Biochemist: The target is an odorant binding protein from the stable fly, *Stomoxys calcitrans*, and the binder is a nanobody, numbered sequentially along the chain shown.
The target's sequence is: MKFMVILLAIFACVSADDWTPKKSREIREIRQACMETISLTESQKKKIENFDFPNDEAVRKYIVCTLEKMEICCTSHGFHVNRLIKQTNKDLGSEQGKDVVEECLRNNPKGDNEIEIYAHDVYTCLIDEVTKIIES
The starting binder's sequence is: QVQLVETGGGLVQAGGSLRLSCAASGNMFRFAAMGWFRQAPGKQRELVAAIAKDGTEYYADSVKGRFTISRDNTKGSVYLQMNSLKPEDTAVYYCAAVLEILILGEKEYWGRGTQVTVSS

Folding the sequences together gives this model.
């Protein structure tokens, strides 16, 4: 029994994070669920569908809703940084996601900001940088 | 600005062949699944063929064995080779791209279409 408990603890230590990047279908379902939960205007919905995320209270809540359902955010300290990097690398099909995420986090520190403001700052930075890479 | 430009449509006799081309601007090609759709008058647009980023190919049952999709990552182009054409293949053919920016969502891009007419 003692030996079995030690083996289970060893296996637990080896599996530190079982999270995997979300796939297209999962993200689509998450976005739909958050669109149904957060009261967005039709104008806000159209902007979000075009990757435009204005700094409005409802849009900030929508961003947090999606990030929480993706399990990338939001602890009291902000993002699960390794998860955010893994998701961004998957989106880019390369390891450029690490540099993009670290740049956005460096340029948008949480400081005293509320979590919704912080999440919006980082998320919109990521949108801009990822979009530049894809469209360049 | 992302753009998709189709070429190669036209009029062809039944049993003939056409090759459609679609050029994608910028780096979009590297990040997108590409496909060909068609729409005949009074009908809904339907998927004809698609090719994933990794080269995996998909075909509608109605075109299997007759049509071949391919991509040239160097030129940023996707092609549809259409052989053994039938009058029922007559349609406007659209090139499409789906960018999966999973932290952001999906974004679809469509070309303006090219007419393919197969006469009997």
């Amino acid at each position: 029994m003692k030996f079995m408990v030690i083996l289970l603890a060893i296996f637990a230590c080896v599996s530190a994070d079982d999270w995997t990047p979300k796939k297209s279908r999962e993200i689509r379902e998450i976005r739909q669920a958050c669109m149904e939960t957060i009261s967005l205007t039709e104008s806000q919905k159209k902007k979000i569908e075009n990757f435009d995320f204005p700094n409005d209270e409802a849009v900030r809540k929508y961003i947090v809703c999606t990030l929480e359902k993706m399990e990338i955010c939001c602890t009291s300290h902000g993002f699960h940084v390794n998860r955010l990097i893994k998701q961004t690398n998957k989106d880019l099909g390369s390891e450029q996601g690490k540099d993009v995420v670290e740049e956005c986090l460096r340029n948008n520190p949480k400081g005293d900001n509320e979590i919704e403001i912080y999440a919006h700052d980082v998320y919109t930075c990521l949108i801009d940088e990822v979009t530049k890479i894809i469209e360049s | 600005q992302v753009q998709l430009v189709e070429t190669g449509g036209g009029l062809v006799q039944a049993g003939g062949s056409l090759r459609l081309s679609c050029a994608a601007s910028g780096n979009m090609f590297r990040f997108a699944a590409m496909g060909w759709f068609r729409q005949a008058p009074g009908k809904q647009r339907e998927l004809v063929a698609a090719i994933a980023k990794d080269g995996t190919e998909y075909y509608a049952d109605s075109v299997k064995g007759r049509f071949t999709i391919s991509r040239d990552n160097t030129k940023g182009s996707v092609y549809l080779q259409m052989n053994s054409l039938k009058p029922e293949d007559t349609a406007v053919y659209y090139c499409a791209a789906v960018l999966e920016i999973l932290i952001l969502g999906e974004k679809e891009y469509w070309g303006r279409g090219t007419q393919v007419t197969v006469s009997s």
How does this design sit?

Structural biologist: Mostly through its long CDR3 loop. Binder residues L99 to K107 run across target helices, with I101 and L104 over a greasy patch that includes F51, I127, V130 and I134. E106 forms a salt bridge with the target's R28. In CDR1, N27 and M28 hydrogen-bond near the target's chain end, around I134 and S136, and F31 rests on L92, I133 and I134. Everything here, structures and binding effects alike, is computed, not measured.

Biochemist: The first step makes three substitutions: G26H in CDR1, with L99Y and G105W in CDR3. L99 touches the target's I134, while the glycines only graze it, G26 near E135 and S136, G105 near R31 and F51. Would this be a step backward for the binder?

Structural biologist: Yes, predicted binding worsens. The model can't place the new side chains reliably, so I can't describe their contacts. All three are bulkier, and crowding is a plausible cause. The starting design stays the best so far.

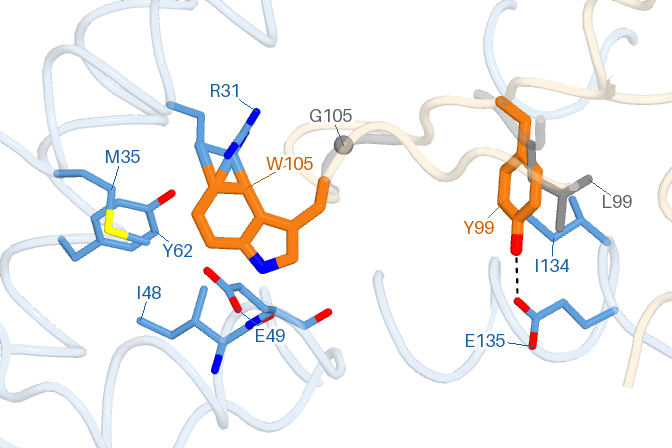
Close-up of G105W and L99Y (old side chains gray, new orange), with target residues including R31, I134 and E135 in blue. In every panel, a dashed line is a polar contact in that particular model; some don't hold up in repeat predictions, and the text doesn't count them.

Biochemist: Next, L102S and L104M, both in CDR3. L102 lies against the target's K23, S24, I27, K90 and D91, and its backbone hydrogen-bonds to D91. L104 covers F51, Y123 and I127. Does the pair favour binding or disfavour it?

Structural biologist: The prediction favours it, plainly. S102 keeps the backbone bond, touches I27 and Q87, and adds side-chain hydrogen bonds to Q87 and D91. M104 holds Y123 and I127 but gives up F51. A small polar side chain probably suits those polar and charged neighbours better than leucine. Both substitutions carry forward.

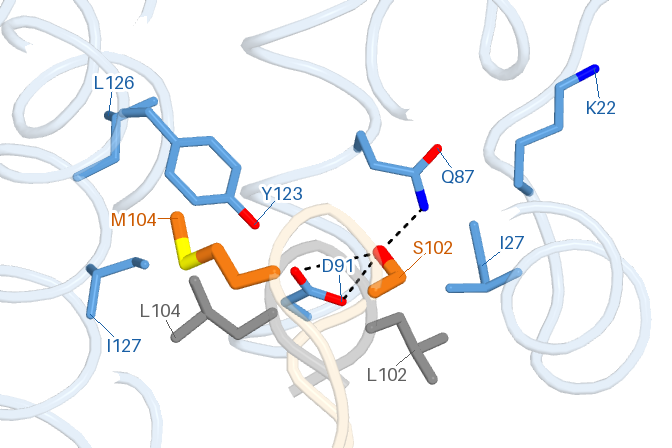
Close-up of L102S and L104M, with target residues including I27, Q87, D91 and Y123.

Biochemist: On that design, A33I, A52F and I103Q. A33 in CDR1 touches the target's L7, and A52 in CDR2 touches F11. I103 in CDR3 meets Q87 and L126, with a backbone hydrogen bond to Y123. Which direction does binding move?

Structural biologist: Sharply downward, by prediction. No reliable placement emerges for the new residues. One likely cost is putting a polar amide at 103, where a greasy side chain sits beside L126. The best design so far is unchanged.

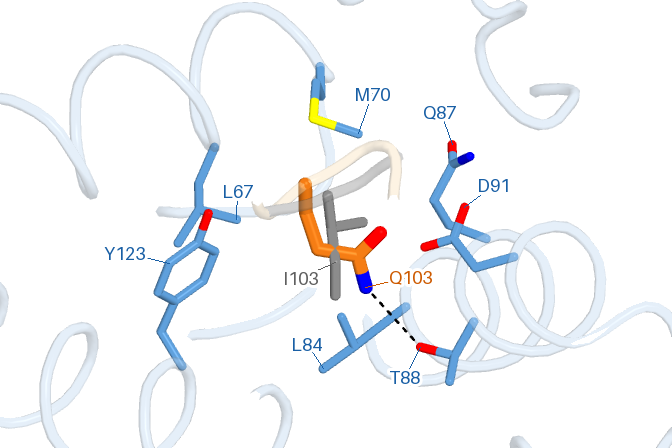
Close-up of I103Q, with target residues including M70, L84, Q87 and Y123.

Biochemist: Now the end of CDR3: K107A, E108L and Y109W. K107 lies along the target's N50 and F51, E108 touches F3 and M4 and hydrogen-bonds to M4's backbone, and Y109 grazes E135. Does this reduce the binder's affinity for the target?

Structural biologist: Yes, the model expects a clear reduction. The new contacts can't be read with confidence. Alanine is too short to replace lysine's reach, and leucine can't replace E108's side-chain hydrogen bond, so either loss may contribute. None of the three is kept.

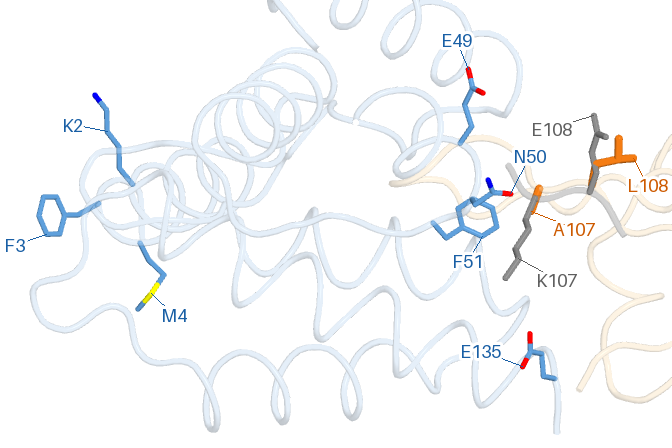
Close-up of K107A and E108L, with target residues including M4, N50 and F51.

Biochemist: Then G26N, A50L and E106L. G26 grazes the target's E135 and S136, A50 in CDR2 touches F11, and E106 meets M4 and L8 and forms a salt bridge with R31. Would that be a step backward?

Structural biologist: More like standing still, in the predictions. N26 still grazes E135, L50 finds no lasting contact, and L106 only skims R31, E49 and F51. N27 loses several contacts, but E100 gains salt bridges with R28 and R31, which may offset the one lost at 106. The best design so far stays as it was.

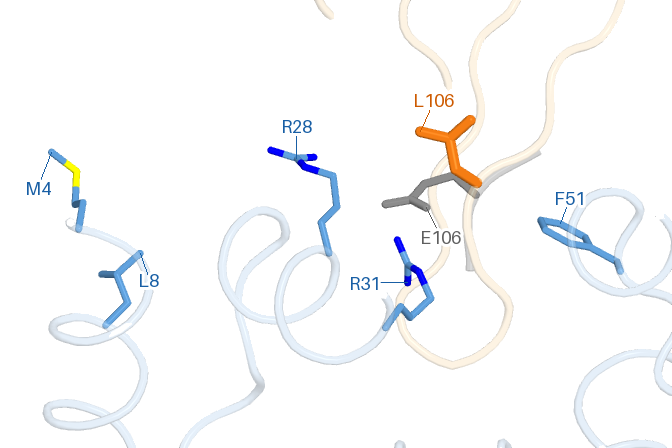
Close-up of E106L, with target residues including M4, L8, R28 and R31.

Biochemist: Consider A52L, A97G and E100R. A52 touches the target's F11, A97 grazes F3, and E100 hydrogen-bonds to S24. Do these favour binding or disfavour it?

Structural biologist: Neither, it seems, as far as the model can tell. L52 and G97 make no steady contact, and R100 sits near the target's R28, like charge beside like. Framework and CDR2 contacts with F3, I6 and F11 also disappear. The contacts don't explain why all this comes out level. Nothing is carried forward.

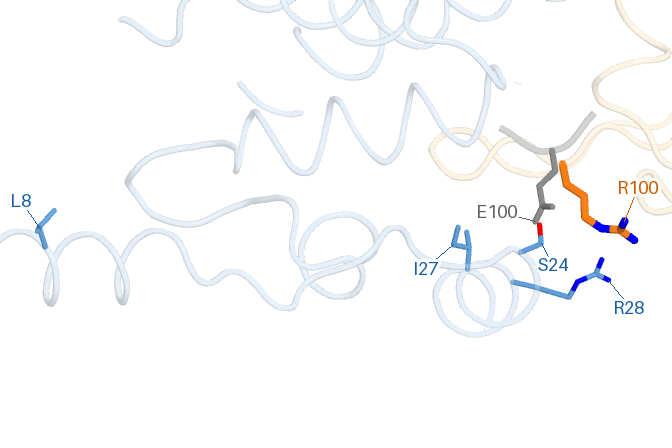
Close-up of E100R, with target residues S24, I27 and R28 among those drawn.

Biochemist: What about I101D, S102D and Y109R? I101 sits against the target's F51, V130 and I134. S102 touches I27 and Q87 and hydrogen-bonds to Q87 and D91, and Y109 grazes E135. Which direction does binding move?

Structural biologist: Steeply downward, in the model. The new side chains have no dependable placement. A charged aspartate at 101 is probably a poor match for that greasy pocket. The earlier design stands.

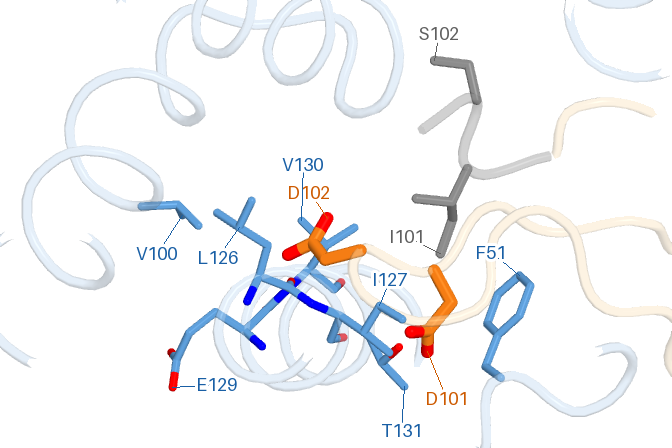
Close-up of S102D and I101D, the variant laid onto the earlier design's pose, with target residues including F51, I127 and V130.

Biochemist: Next come R30Y in CDR1 and M104F and E106D in CDR3. R30 has no steady contact, M104 covers the target's Y123 and I127, and E106 touches M4 and L8 and pairs with R31. Does this reduce affinity?

Structural biologist: No, it is predicted to raise it. Y30 still touches nothing steadily, but F104 reaches F51, Y123, L126, I127 and V130. D106 forms salt bridges with R28 and R31, and E100 gains one with R28. The larger aromatic ring likely covers the greasy patch better, though the three changes aren't separated. All three carry forward.

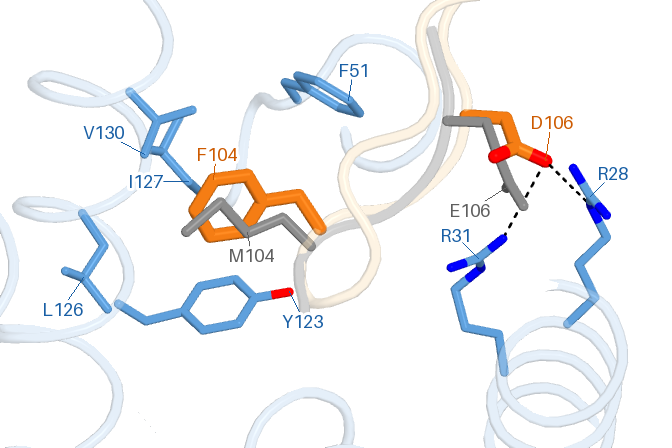
Close-up of M104F and E106D, with target residues including R28, R31, F51 and Y123.

Biochemist: Building on that, M28I and I103L. M28 touches the target's I134 and shares a backbone-to-backbone hydrogen bond with it. I103 meets M70 and Q87, with a backbone bond to Y123. Would this be a step backward?

Structural biologist: No, a step forward, according to the predictions. I28 keeps its backbone bond but loses the side-chain contact. L103 touches L84, Q87 and T88, and its backbone bonds to both D91 and Y123. The broader contact at 103 may be what helps, though the two aren't tested apart. Both are kept.

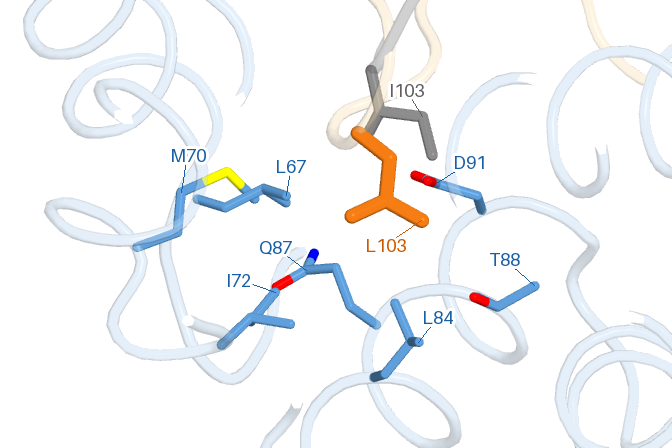
Close-up of I103L, with target residues including M70, L84, Q87 and T88.

Biochemist: Now L103F and D106G. L103 has the contacts you just listed, and D106 touches M4 and L8 and pairs with R28 and R31. Does this favour binding or disfavour it?

Structural biologist: It disfavours it strongly, by prediction. F103 touches more of the target, including L67, M70 and I72, but its backbone bond to Y123 goes. G106 loses both salt bridges. S102, F104 and K107 each lose a contact too, so the bigger ring may be disturbing its neighbours. The best design so far keeps L103 and D106.

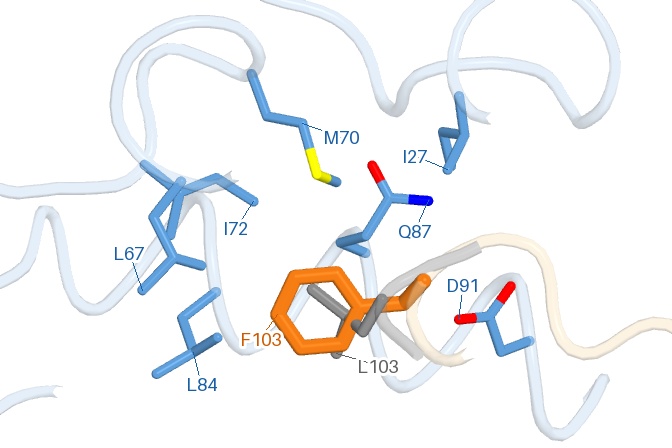
Close-up of L103F, with target residues including L67, M70, I72 and Q87.

Biochemist: Then I101T, S102N and F104I. I101 touches the target's F51, D91 and I134. S102 hydrogen-bonds to Q87 and D91, with backbone bonds to R31 and D91, and F104 covers its five-residue patch. Which way does binding go?

Structural biologist: Far downward, the model predicts. T101 merely grazes S24, N102 keeps the backbone bond to R31 and touches D91, and I104 retains only I127 and V130. Less greasy surface is covered, which is a likely reason. These substitutions are dropped.

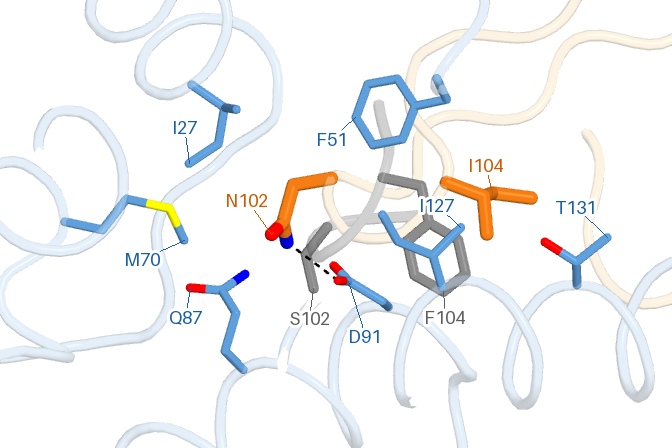
Close-up of F104I and S102N, the old binder laid onto the new pose, with target residues including F51, Q87, D91 and I127.

Biochemist: Try Y58L in CDR2 with S102D and F104W. Y58 touches the target's I10, and S102 and F104 are as before. Does this reduce affinity?

Structural biologist: No, predicted affinity stays about where it was. L58 touches nothing steadily. W104 keeps the whole patch and adds F53. D102 gains a salt bridge with K90 and a hydrogen bond to S24, but sits near the like-charged D91, so attraction and repulsion may cancel. The best design so far is not replaced.

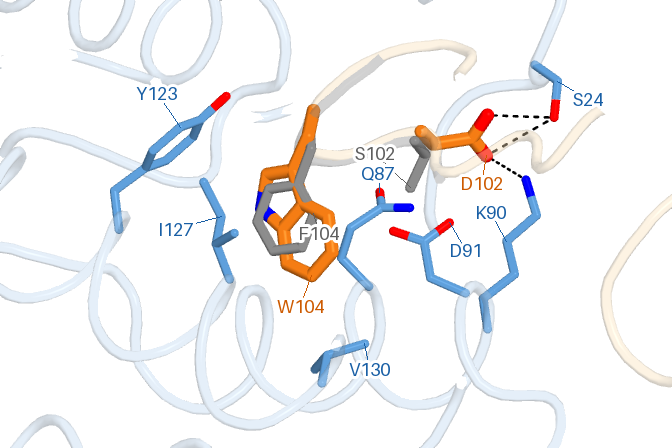
Close-up of S102D and F104W, with target residues including S24, K90, D91 and Y123.

Biochemist: Next, A52K, I101L and D106S. A52 touches the target's F11, I101 meets F51, D91 and I134, and D106 holds its two arginine salt bridges. Would this be a step backward?

Structural biologist: No, forward again, in the predictions. K52 makes no steady contact, and S106 only grazes E49 and F51. L101 keeps its partners and adds V130, while L103 regains M70. That fuller greasy contact may outweigh the lost salt bridges, but the step can't say which substitution matters. All three carry forward.

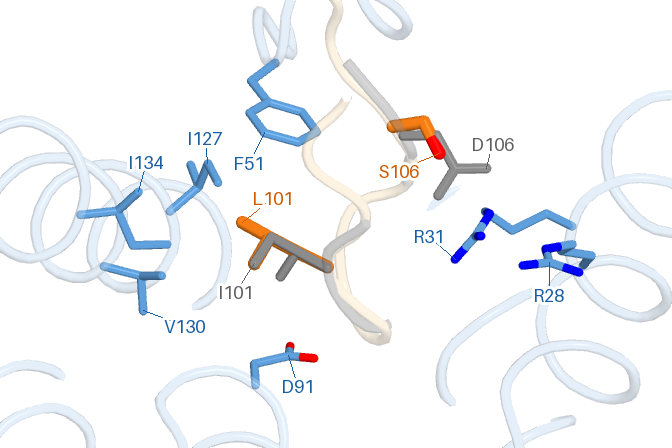
Close-up of I101L and D106S, with target residues including R28, R31, F51 and V130.

Biochemist: On this design, S102I, G105V and Y109R. S102 touches Q87 and hydrogen-bonds to the target's Q87 and D91, G105 grazes R31 and F51, and Y109 now hydrogen-bonds to E135. Does this favour binding or disfavour it?

Structural biologist: It disfavours it, and the predicted drop is large. The new side chains can't be placed with confidence. Isoleucine can't make serine's side-chain hydrogen bonds, which may be part of the cost. The best design so far holds.

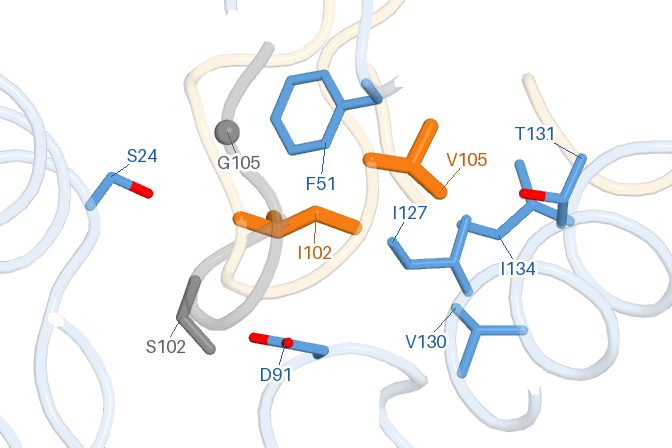
Close-up of S102I and G105V, with target residues including S24, F51 and D91.

Biochemist: How about L101F and S106N? L101 touches the target's F51, D91, V130 and I134, and S106 grazes E49 and F51. Which direction does binding move?

Structural biologist: Downward, by prediction. Yet F101 keeps all four contacts and adds a backbone bond to R31, and N106 behaves like S106. Elsewhere, L99 loses F51 and Y109 loses E135, while CDR1 gains a few contacts. Those shifts don't clearly explain the result. L101 and S106 stay.

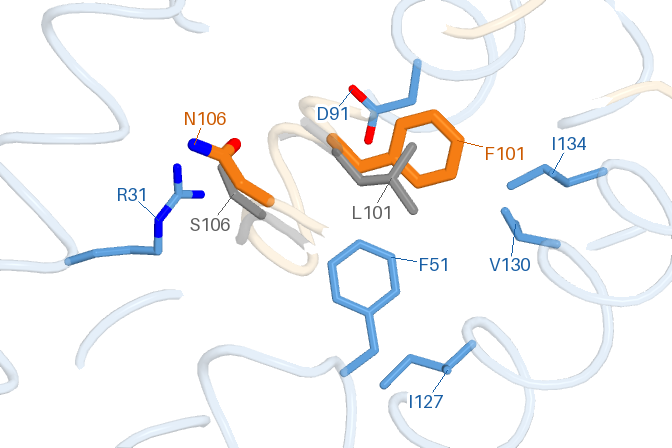
Close-up of L101F and S106N, with target residues including R31, F51, D91 and V130.

Biochemist: Now F104I, G105W and K107N. F104 covers the target's F51, Y123, L126 and I127, G105 only grazes R31 and F51, and K107 lies against N50 and F51. Does this reduce affinity?

Structural biologist: Yes, predicted affinity falls. The whole pose shifts: I104 and W105 both land on D91, L92 and V130, W105 also reaches I134, and N107 touches nothing steadily. Tryptophan in place of glycine may simply be too large for the original fit. The substitutions are not kept.

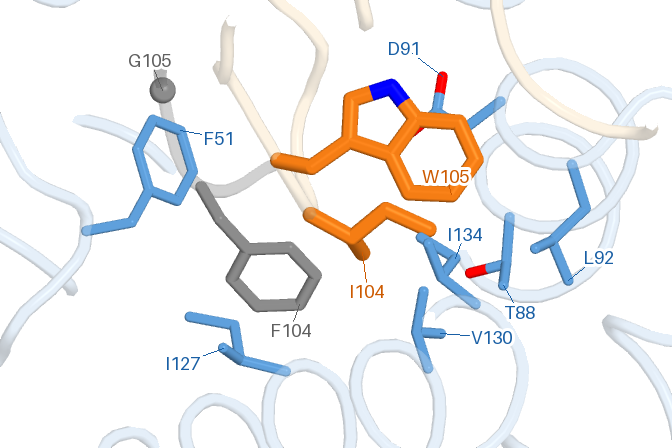
Close-up of F104I and G105W, with target residues including F51, D91, L92 and V130.

Biochemist: Then F31Y and L99I. F31 rests on the target's L92 and I134, L99 on F51 and I134. Would this be a step backward?

Structural biologist: Yes, the model has binding worsening. Y31 keeps both contacts, but I99 loses F51. N27 also loses its backbone bond with I134, and K107 loses N50. The differently shaped isoleucine may cover F51 less well. F31 and L99 remain.

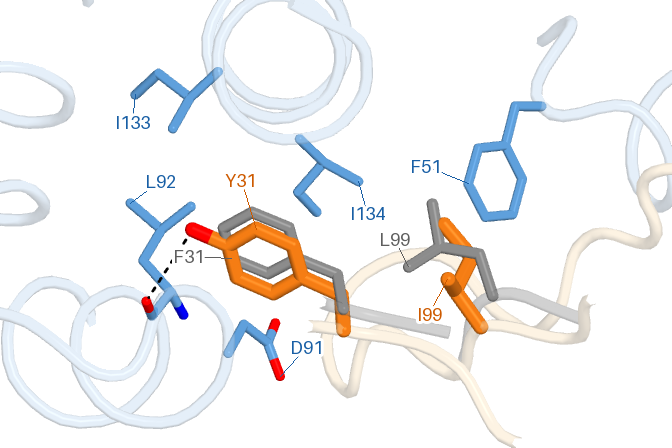
Close-up of F31Y and L99I, with target residues including F51, L92 and I134.

Biochemist: And N27I, L101H and Y109N? N27's side chain hydrogen-bonds to the backbone of the target's I133 and S136, and its own backbone bonds with I134 and S136. L101 fills its pocket, and Y109 bonds to E135. Does this favour binding or disfavour it?

Structural biologist: It disfavours it, with a large predicted loss. I27 keeps only its contact with I134, H101 loses V130, and N109 touches nothing steadily. Isoleucine can't replace asparagine's side-chain hydrogen bonds, a probable part of the cost. The best design so far is unchanged.

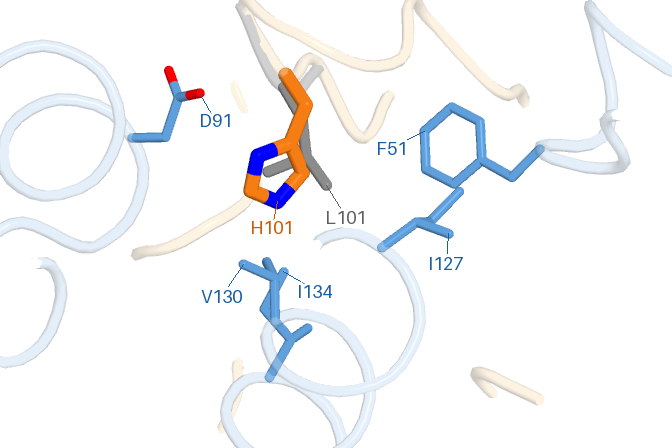
Close-up of L101H, with target residues including F51, D91, V130 and I134.

Biochemist: So which design finishes on top?

Structural biologist: The one that took in A52K, I101L and D106S, on top of the earlier gains. Its predicted binding is far better than the starting design's.
The final binder's sequence is: QVQLVETGGGLVQAGGSLRLSCAASGNIFYFAAMGWFRQAPGKQRELVAAIKKDGTEYYADSVKGRFTISRDNTKGSVYLQMNSLKPEDTAVYYCAAVLELSLFGSKEYWGRGTQVTVSS

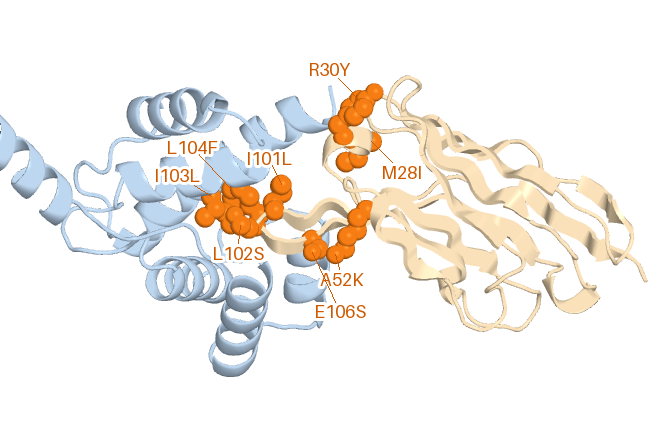
The whole final complex, target pale blue and binder pale orange, with side chains that differ from the start as orange spheres.

Biochemist: What does this target want from a binder?

Structural biologist: The predictions favour a greasy CDR3 core with polar contacts around it. Position 101 wants leucine against F51, V130 and I134; the steps that put aspartate, threonine or histidine there all fare far worse, and phenylalanine also loses. Position 103 wants leucine, with glutamine and phenylalanine both in badly losing steps. Position 104 favours a large aromatic: phenylalanine serves well, tryptophan comes in a neutral step, and isoleucine in two losing ones.

At 102, small, polar serine suits Q87 and D91. Aspartate is less clear, level in one step and far worse in another. Keep N27 for its bonds at the chain end, L99 for F51 and I134, K107 for N50 and F51, and Y109 for E135. E100 pairs with R28 and R31, though reversing its charge comes in a level step, so its importance is uncertain. Position 106 looks tolerant, since glutamate, aspartate and serine all appear in successive best designs.

Avoid charge in the 101 pocket and bulk at G105, where every larger residue tried sits in a losing step. Because substitutions always came in groups, these are leanings for each position, not proofs.